# Reading a minibinder interface on a Lactobacillus oxidase-domain protein

The surface this binder covers has a greasy helical patch, a cluster of acidic side chains, and loops that offer both backbone hydrogen bonds and exposed hydrophobic residues. It belongs to a pyridoxamine 5'-phosphate oxidase putative domain-containing protein from Lactobacillus.

Target sequence: MRFLNDDSTNNDFLDFVTDDIHNAVVSTVDKYDHPYAQVCDMLYHTDGKLYLMTKEGNELFNCIKRAPELVITASKGDGTMGSVGIALKGKAYIVDHKYQSEIFATNPYLNQIYASHLEEAKEYMHTIEVQLESGSIYDIRLNPIYQRKFQF

Starting binder, 94 residues: GPRFRNFSLQFFPFDPDDPADQKLLNELQQESQKYQAKEQAALKKYKAQSAKNGGDAKKNKAALAELQAELDALDKEHDEEVAKILEEYKKAKS

Folding the sequences together gives this model.
Amino acid sequence: MRFLNDDSTNNDFLDFVTDDIHNAVVSTVDKYDHPYAQVCDMLYHTDGKLYLMTKEGNELFNCIKRAPELVITASKGDGTMGSVGIALKGKAYIVDHKYQSEIFATNPYLNQIYASHLEEAKEYMHTIEVQLESGSIYDIRLNPIYQRKFQF
Amino acid sequence: GPRFRNFSLQFFPFDPDDPADQKLLNELQQESQKYQAKEQAALKKYKAQSAKNGGDAKKNKAALAELQAELDALDKEHDEEVAKILEEYKKAKS
């Protein structure tokens, strides 16, 4: 995984999120205003926006269709001194198949995992656009520990 | 660049009765454990060197640069091995 510092841009932070962190816990609310969370891959970013995917009709899809508030968190490493964490806050929207070509091109494991079912999978997968508001990093891998906030 | 690290299997149509699906999961788990062990060893080496440097800015900059180069090499090795595992899986399913 790469290291960030005070010279890192928002784009550098999002490169770290998509390329190095990649899987994270996405947290939202359901139709009863109860917490809902699941693991998602951080698939693509452009113009300060982050892109994920979910299947049409899944709980995450239904939660986002109802309310846009989303937080994302991840921790990678050994859970202690060799760990780095991120948090993201923003609003999420279902945007049909926007950037699907770019998502599959930059995440080739998607093509290989689906194999002969690839075209069927592309039909049912919807793109989630996250309009980011803020982010943070907490990097215990570094001495001294590195912390920073990002505004979008 | 192409991403082969830390992907989830949320989209994977796993069949527990398919030996190819089982092999994929086992190989990805073994490679992930090997990669993580090497990464943590590199980080421990850096932290030990940083403690010996006693706040010397030049030595600490050099120690971090050595760690970054070591992690870059480990990341490349891991991405190549995962890409190989996935290609073998795709062939087995064709």
């Amino acid at each position: 995984m790469r290291f960030l510092n005070d010279d890192s841009t928002n784009n550098d932070f999002l490169d770290f999120v998509t390329d190095d962190i990649h899987n994270a816990v996405v947290s939202t609310v359901d139709k009863y205003d109860h917490p809902y969370a699941q693991v998602c891959d951080m698939l693509y970013h452009t113009d300060g926006k982050l892109y994920l995917m979910t299947k049409e009709g899944n709980e995450l899809f239904n939660c986002i269709k109802r309310a846009p508030e989303l937080v994302i968190t991840a921790s990678k490493g050994d859970g202690t001194m060799g760990s780095v964490g991120i948090a993201l806050k923003g609003k999420a929207y279902i945007v049909d198949h926007k950037y699907q070509s770019e998502i599959f091109a930059t995440n080739p494991y998607l093509n290989q995992i689906y194999a002969s079912h690839l075209e069927e999978a592309k039909e049912y997968m919807h793109t989630i656009e996250v309009q980011l508001e803020s982010g943070s990093i907490y990097d215990i891998r570094l001495n001294p520990i590195y912390q920073r906030k990002f505004q979008f | 660049g192409p991403r082969f690290r830390n992907f989830s299997l949320q989209f994977f149509p796993f069949d527990p009765d398919d030996p190819a699906d089982q092999k994929l999961l086992n190989e990805l788990q073994q490679e992930s454990q090997k990669y993580q062990a090497k990464e943590q060893a590199a980080l421990k080496k850096y932290k030990a060197q940083s403690a010996k440097n006693g706040g010397d800015a030049k030595k600490n900059k050099a120690a971090l640069a050595e760690l970054q180069a070591e992690l870059d090499a480990l990341d490349k090795e891991h991405d190549e091995e995962v890409a190989k595992i996935l290609e073998e899986y795709k062939k087995a399913k064709s």

The binder begins with a long loop that runs past the target's Asp19, Asp20 and Asp41 and over the patch around Pro108, Tyr109 and Ile113. Its first helix meets the target loops around Gly82 and Arg141. Its second helix touches the target's Phe3 and, farther along, returns to the helical patch.

Every structure here, and every gain, loss or tie, is a computed estimate rather than a measurement. Each mutant is built from and compared with the incumbent, the best design so far.

## The loop at position 9

L9I: predicted binding deteriorates versus the incumbent. Neither leucine nor isoleucine makes a lasting target contact here, but the neighbors shift. The binder's Asn6 and Gln10 lose hydrogen bonds to the backbone of target Asp20 and Asp41, Gln10 finds target Gln38, and binder Phe11 leaves target Tyr114. Isoleucine branches closer to the backbone, which may alter the loop's shape.

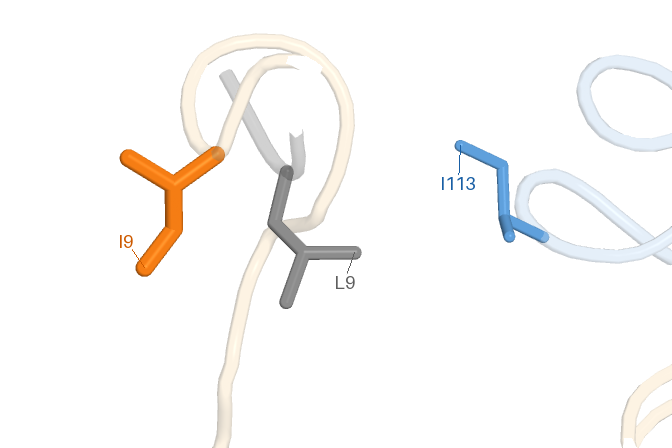
L9I near target Ile113, with the old side chain in gray, the new one in orange and the target in blue. These views use one predicted model apiece and draw its polar contacts as dashes; the text goes by what most predictions agree on, which may be fewer bonds.

## The helices around target Phe3 and Leu142

Introduce Q68R and what you get is a predicted decline in binding. On the second helix, arginine lies against target Phe3 just as glutamine does. However, the binder's Tyr46 and Leu64 both lose touch with target Leu142, so the larger, charged side chain may disturb how the helices sit.

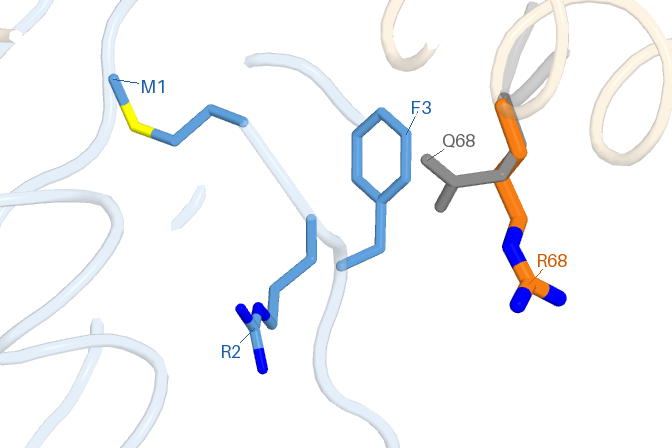
Q68R with target Met1, Arg2 and Phe3.

The outcome of K47L with L64R is a predicted loss of binding to the target. Binder Lys47, on the first helix, hydrogen-bonds to the backbone of target Met81 and Ile140 and rests against Arg141. Leucine cannot make those bonds and only grazes the area, and binder Gln40 loses its bond to target Gly82. Arg64 keeps the old contacts with target Phe3 and Leu142. Position 47 is the likelier culprit, though the pair cannot be separated.

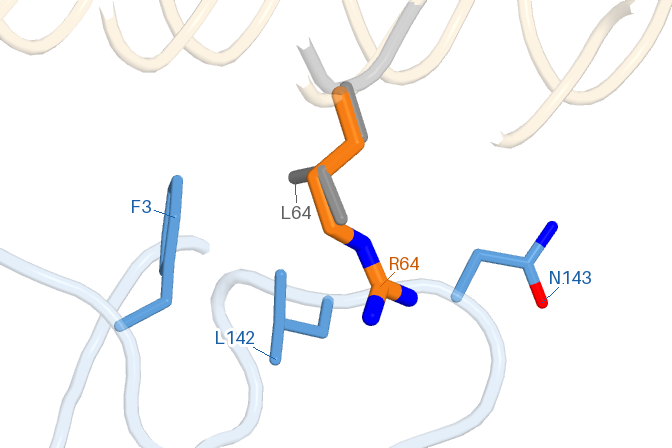
L64R with target Phe3, Leu142 and Asn143.

## The acidic cluster and the loop backbones

R3K: modelled binding falls below the incumbent's. Binder Arg3 forms a salt bridge with target Asp19 and hydrogen-bonds to Thr18, Thr106 and the Leu43 backbone. Lysine keeps the salt bridge and the Leu43 bond, but merely touches the threonines. Charge alone seems insufficient: arginine's broad guanidinium group can donate hydrogen bonds in more directions.

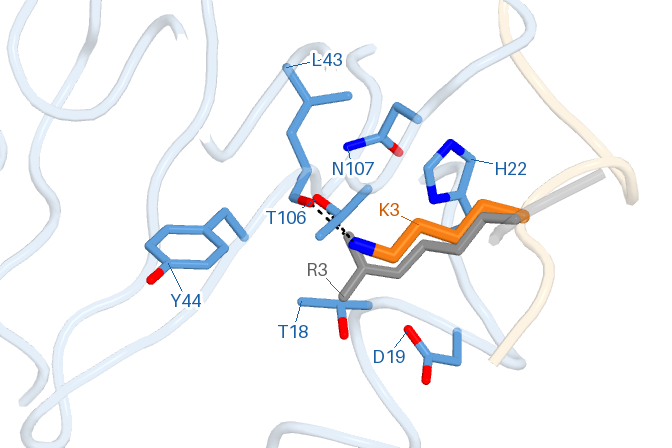
R3K among target Thr18, Asp19, His22, Leu43 and Thr106.

Introduce L9D and K47Q together and you get a decline in predicted binding. Asp9 has no stable target contact, and the loop again loses its bonds to the backbone of target Asp20 and Asp41. Gln47 keeps the bond to target Met81 but gives up Ile140 and Arg141, perhaps for want of lysine's reach and charge. Either change could be responsible.

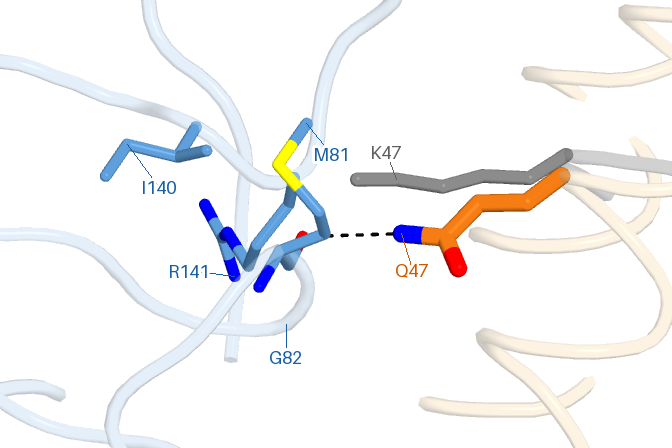
K47Q with target Met81, Gly82, Ile140 and Arg141.

## The helical patch

The outcome of L86H is a large predicted loss of binding. Leu86, late in the binder's second helix, nestles against target Tyr109 and Gln112. With histidine, the complex cannot be modelled reliably, so there are no new contacts to read. A polar ring plausibly fits badly where an aliphatic side chain sits.

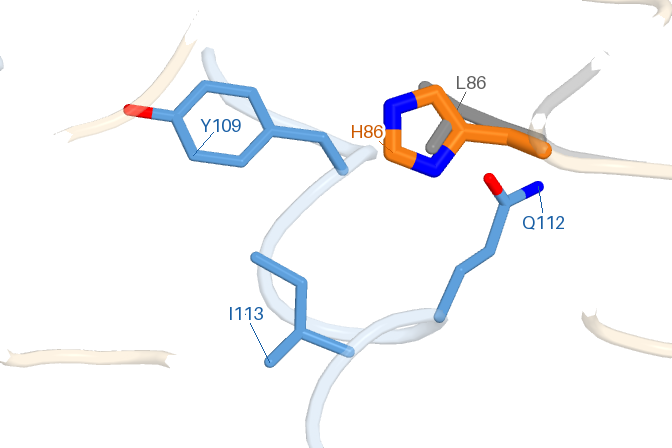
L86H with target Tyr109, Gln112 and Ile113.

F4L with D75N: predicted binding deteriorates sharply. Binder Phe4 lies against target Pro108, whereas leucine only brushes Tyr109, and binder Pro2 leaves Pro108 too. On the second helix, Asn75 removes a like-charge encounter with target Asp20 but loses the aspartate's hydrogen bond to the Met1 backbone. Aromatic rings stack well on proline, so the missing ring may matter, but neither change is tested alone.

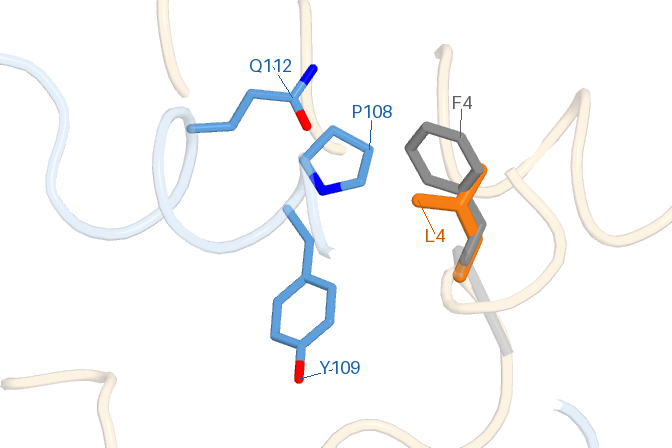
F4L with target Pro108, Tyr109 and Gln112.

## Polar contacts at target Asn143 and Asp20

Introduce S50A and what you get is no real shift in predicted binding. Ser50, on the binder's first helix, hydrogen-bonds to target Asn143, and alanine simply rests against it. The bond may be worth little, or alanine's liking for helices may compensate. The incumbent keeps its serine.

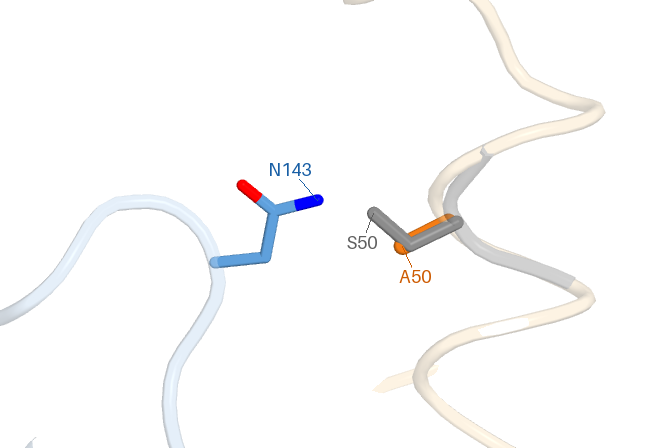
S50A beside target Asn143.

The outcome of N6Q is a loss of predicted binding. In the binder's loop, Asn6 bonds to the backbone of target Asp20 and, through its own backbone, to Asn23. Glutamine, one carbon longer, bonds to target Lys76 instead and just touches Asn23. Binder Arg3 loses its salt bridge, and Pro2 and Phe4 leave target Pro108, suggesting that the extra length displaces the start of the loop.

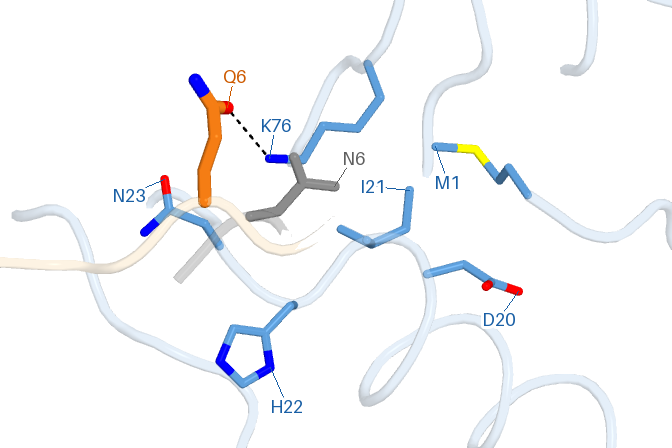
N6Q with target Asp20, Asn23 and Lys76.

## Hydrophobic contacts and the length of the loop

F12L with L64A: computed binding slips relative to the incumbent. In the loop, Leu12 preserves phenylalanine's contact with target Ile113. On the second helix, Ala64 hardly reaches target Phe3 and Leu142, which leucine covers. Lost hydrophobic contact is a reasonable explanation, though the smaller residue at 12 could contribute.

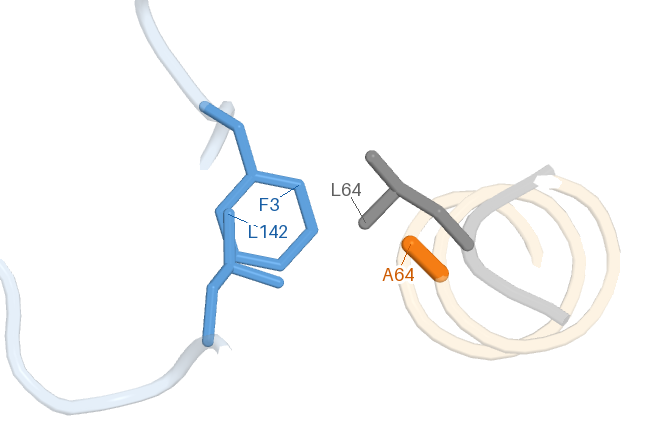
L64A with target Phe3 and Leu142.

Introduce R3M and R5G and the result is a predicted decline in binding. The binder's arginines pair with target Asp19 and Asp20, and neither replacement holds any lasting contact. Binder Pro2, Phe4 and Asn6 lose contacts as well. Removing both charges, while adding a flexible glycine, probably unmoors this stretch.

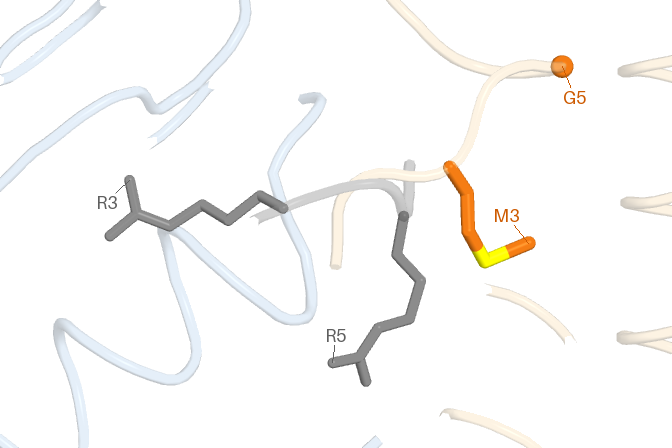
R3M and R5G, with the old binder overlaid on the new pose and no target residue near enough to draw.

The outcome of L9K is weaker predicted binding to the target. Lysine makes no consistent contact either, yet binder Pro2 and Phe4 leave target Pro108 and Asn6 loses Asp20. That Asn6 bond disappears in every mutant at position 9, which suggests that leucine supports the loop's shape.

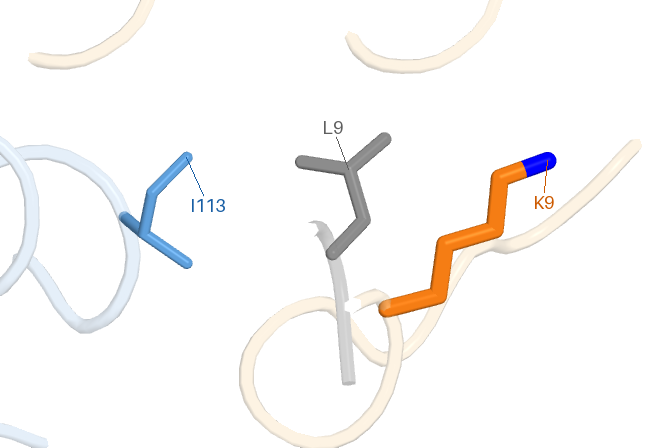
L9K near target Ile113.

F11Q with L67A: predicted binding improves over the incumbent. Binder Phe11 sits among target Met53, Leu110, Tyr114 and Met125, and glutamine only skims that site. Ala67, on the second helix, retains leucine's contact with target Phe3. Binder Leu43 now reaches Phe3 too, and binder Glu39 bonds to the target's Met1 backbone, while Ser8 and Gln10 each lose a bond to target Asp41.

The contacts do not readily explain the gain. Smaller side chains may let the binder settle differently, but neither change can claim the credit. Both carry forward in the new incumbent.

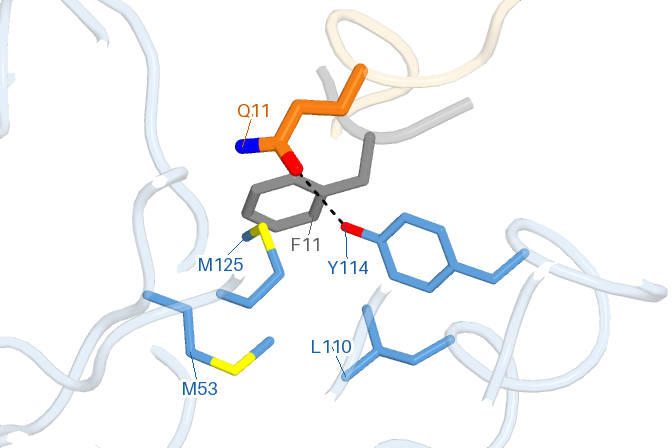
F11Q with target Met53, Leu110, Tyr114 and Met125.

## The loop over target Pro108 and Tyr109

Introduce F4Y and what you get is an improvement in predicted binding. In the incumbent, binder Phe4 touches target Pro108 and Tyr109, and tyrosine keeps only Pro108. Farther along, binder Gln11 gains a hydrogen bond to target Asp41, and Phe14 meets target Ile113. The hydroxyl has no evident target partner, so the benefit may come from keeping a ring on the proline while the loop adjusts. Tyr4 joins the incumbent.

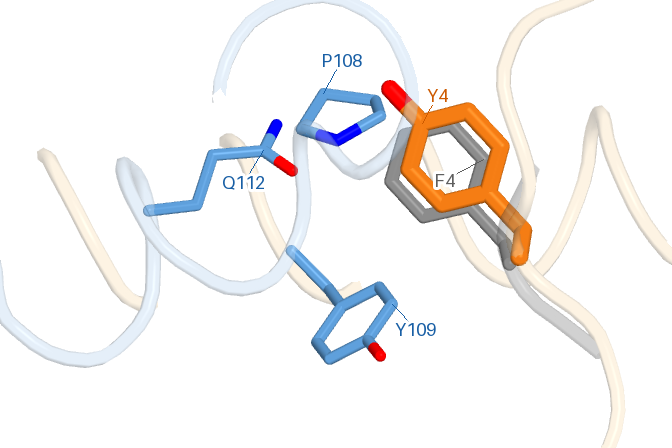
F4Y with target Pro108, Tyr109 and Gln112.

The outcome of N6L with F7P is a predicted loss of binding. Leu6 cannot make asparagine's side-chain bond to target Asp20, though its backbone bonds to Asn23. Pro7 still touches target Tyr109 and Ile113, as phenylalanine does. Binder Arg5 switches from target Asp20 to Asp19, and Gln11 loses Asp41.

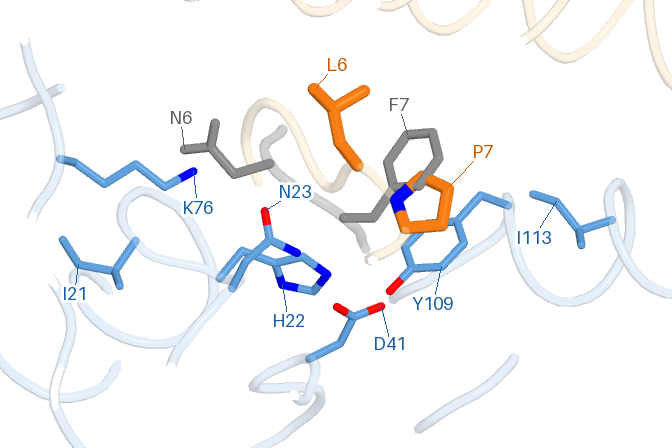
F7P and N6L with target Asn23, Asp41, Tyr109 and Ile113.

F7P alone: predicted binding deteriorates versus the incumbent. Proline again keeps the contacts with target Tyr109 and Ile113, but binder Asn6 loses Asp20 and Gln11 loses Asp41. This change is therefore unfavorable even without N6L, probably because proline constrains the backbone and offers less surface than phenylalanine.

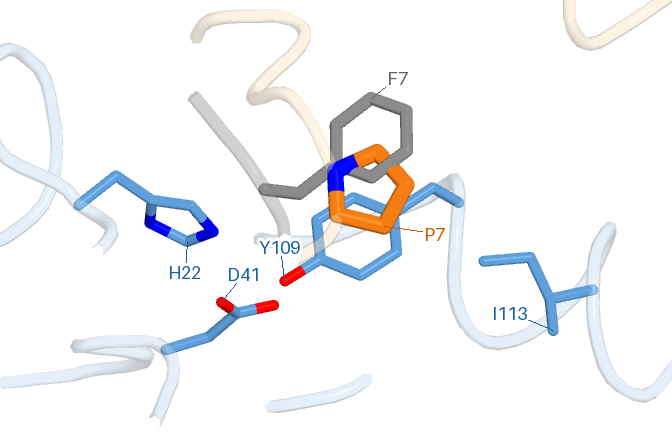
F7P with target His22, Asp41, Tyr109 and Ile113.

## The whole interface

The best design carries F4Y, F11Q and L67A. It is predicted to bind far better than the start, and its interface is modelled with confidence. Binder Phe12 now touches target Leu110 and Tyr114, which Phe11 covers in the starting design.

Final binder: GPRYRNFSLQQFPFDPDDPADQKLLNELQQESQKYQAKEQAALKKYKAQSAKNGGDAKKNKAALAEAQAELDALDKEHDEEVAKILEEYKKAKS

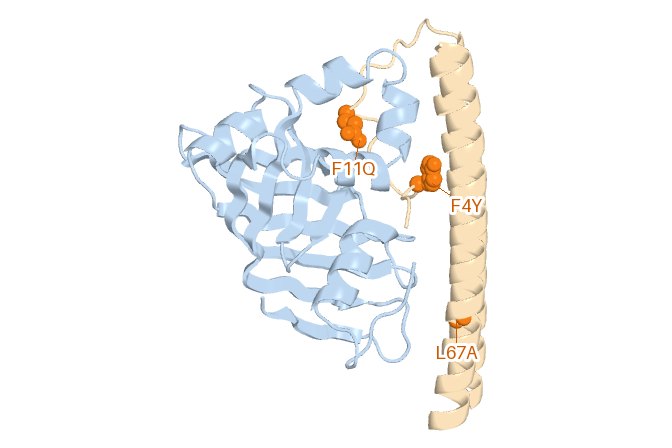
The final complex, with the target in pale blue, the binder in pale orange and the changed side chains as orange spheres.

## What this target wants

At the acidic cluster, the predictions favor binder Arg3, with its combination of charge and hydrogen bonding, and a short amide at position 6. Arg5 supplies a further salt bridge. Over the helical patch, they favor an aromatic ring at 4, preferably tyrosine, along with Phe7 and Leu86. Leu9 is preferred despite having no steady target contact.

On weaker evidence from paired changes, they favor keeping Lys47 against the target's loop backbones, Leu64 beside its Phe3, and Phe12 and Asp75. Gln11 and Ala67 are favored as a pair, and position 50 accepts serine or alanine.

The predictions argue most strongly against histidine at 86 and the combination of Leu4 and Asn75. They also disfavor proline at 7, arginine at 68, and the seemingly conservative R3K, N6Q and L9I, each of which disturbs contacts elsewhere in the loop.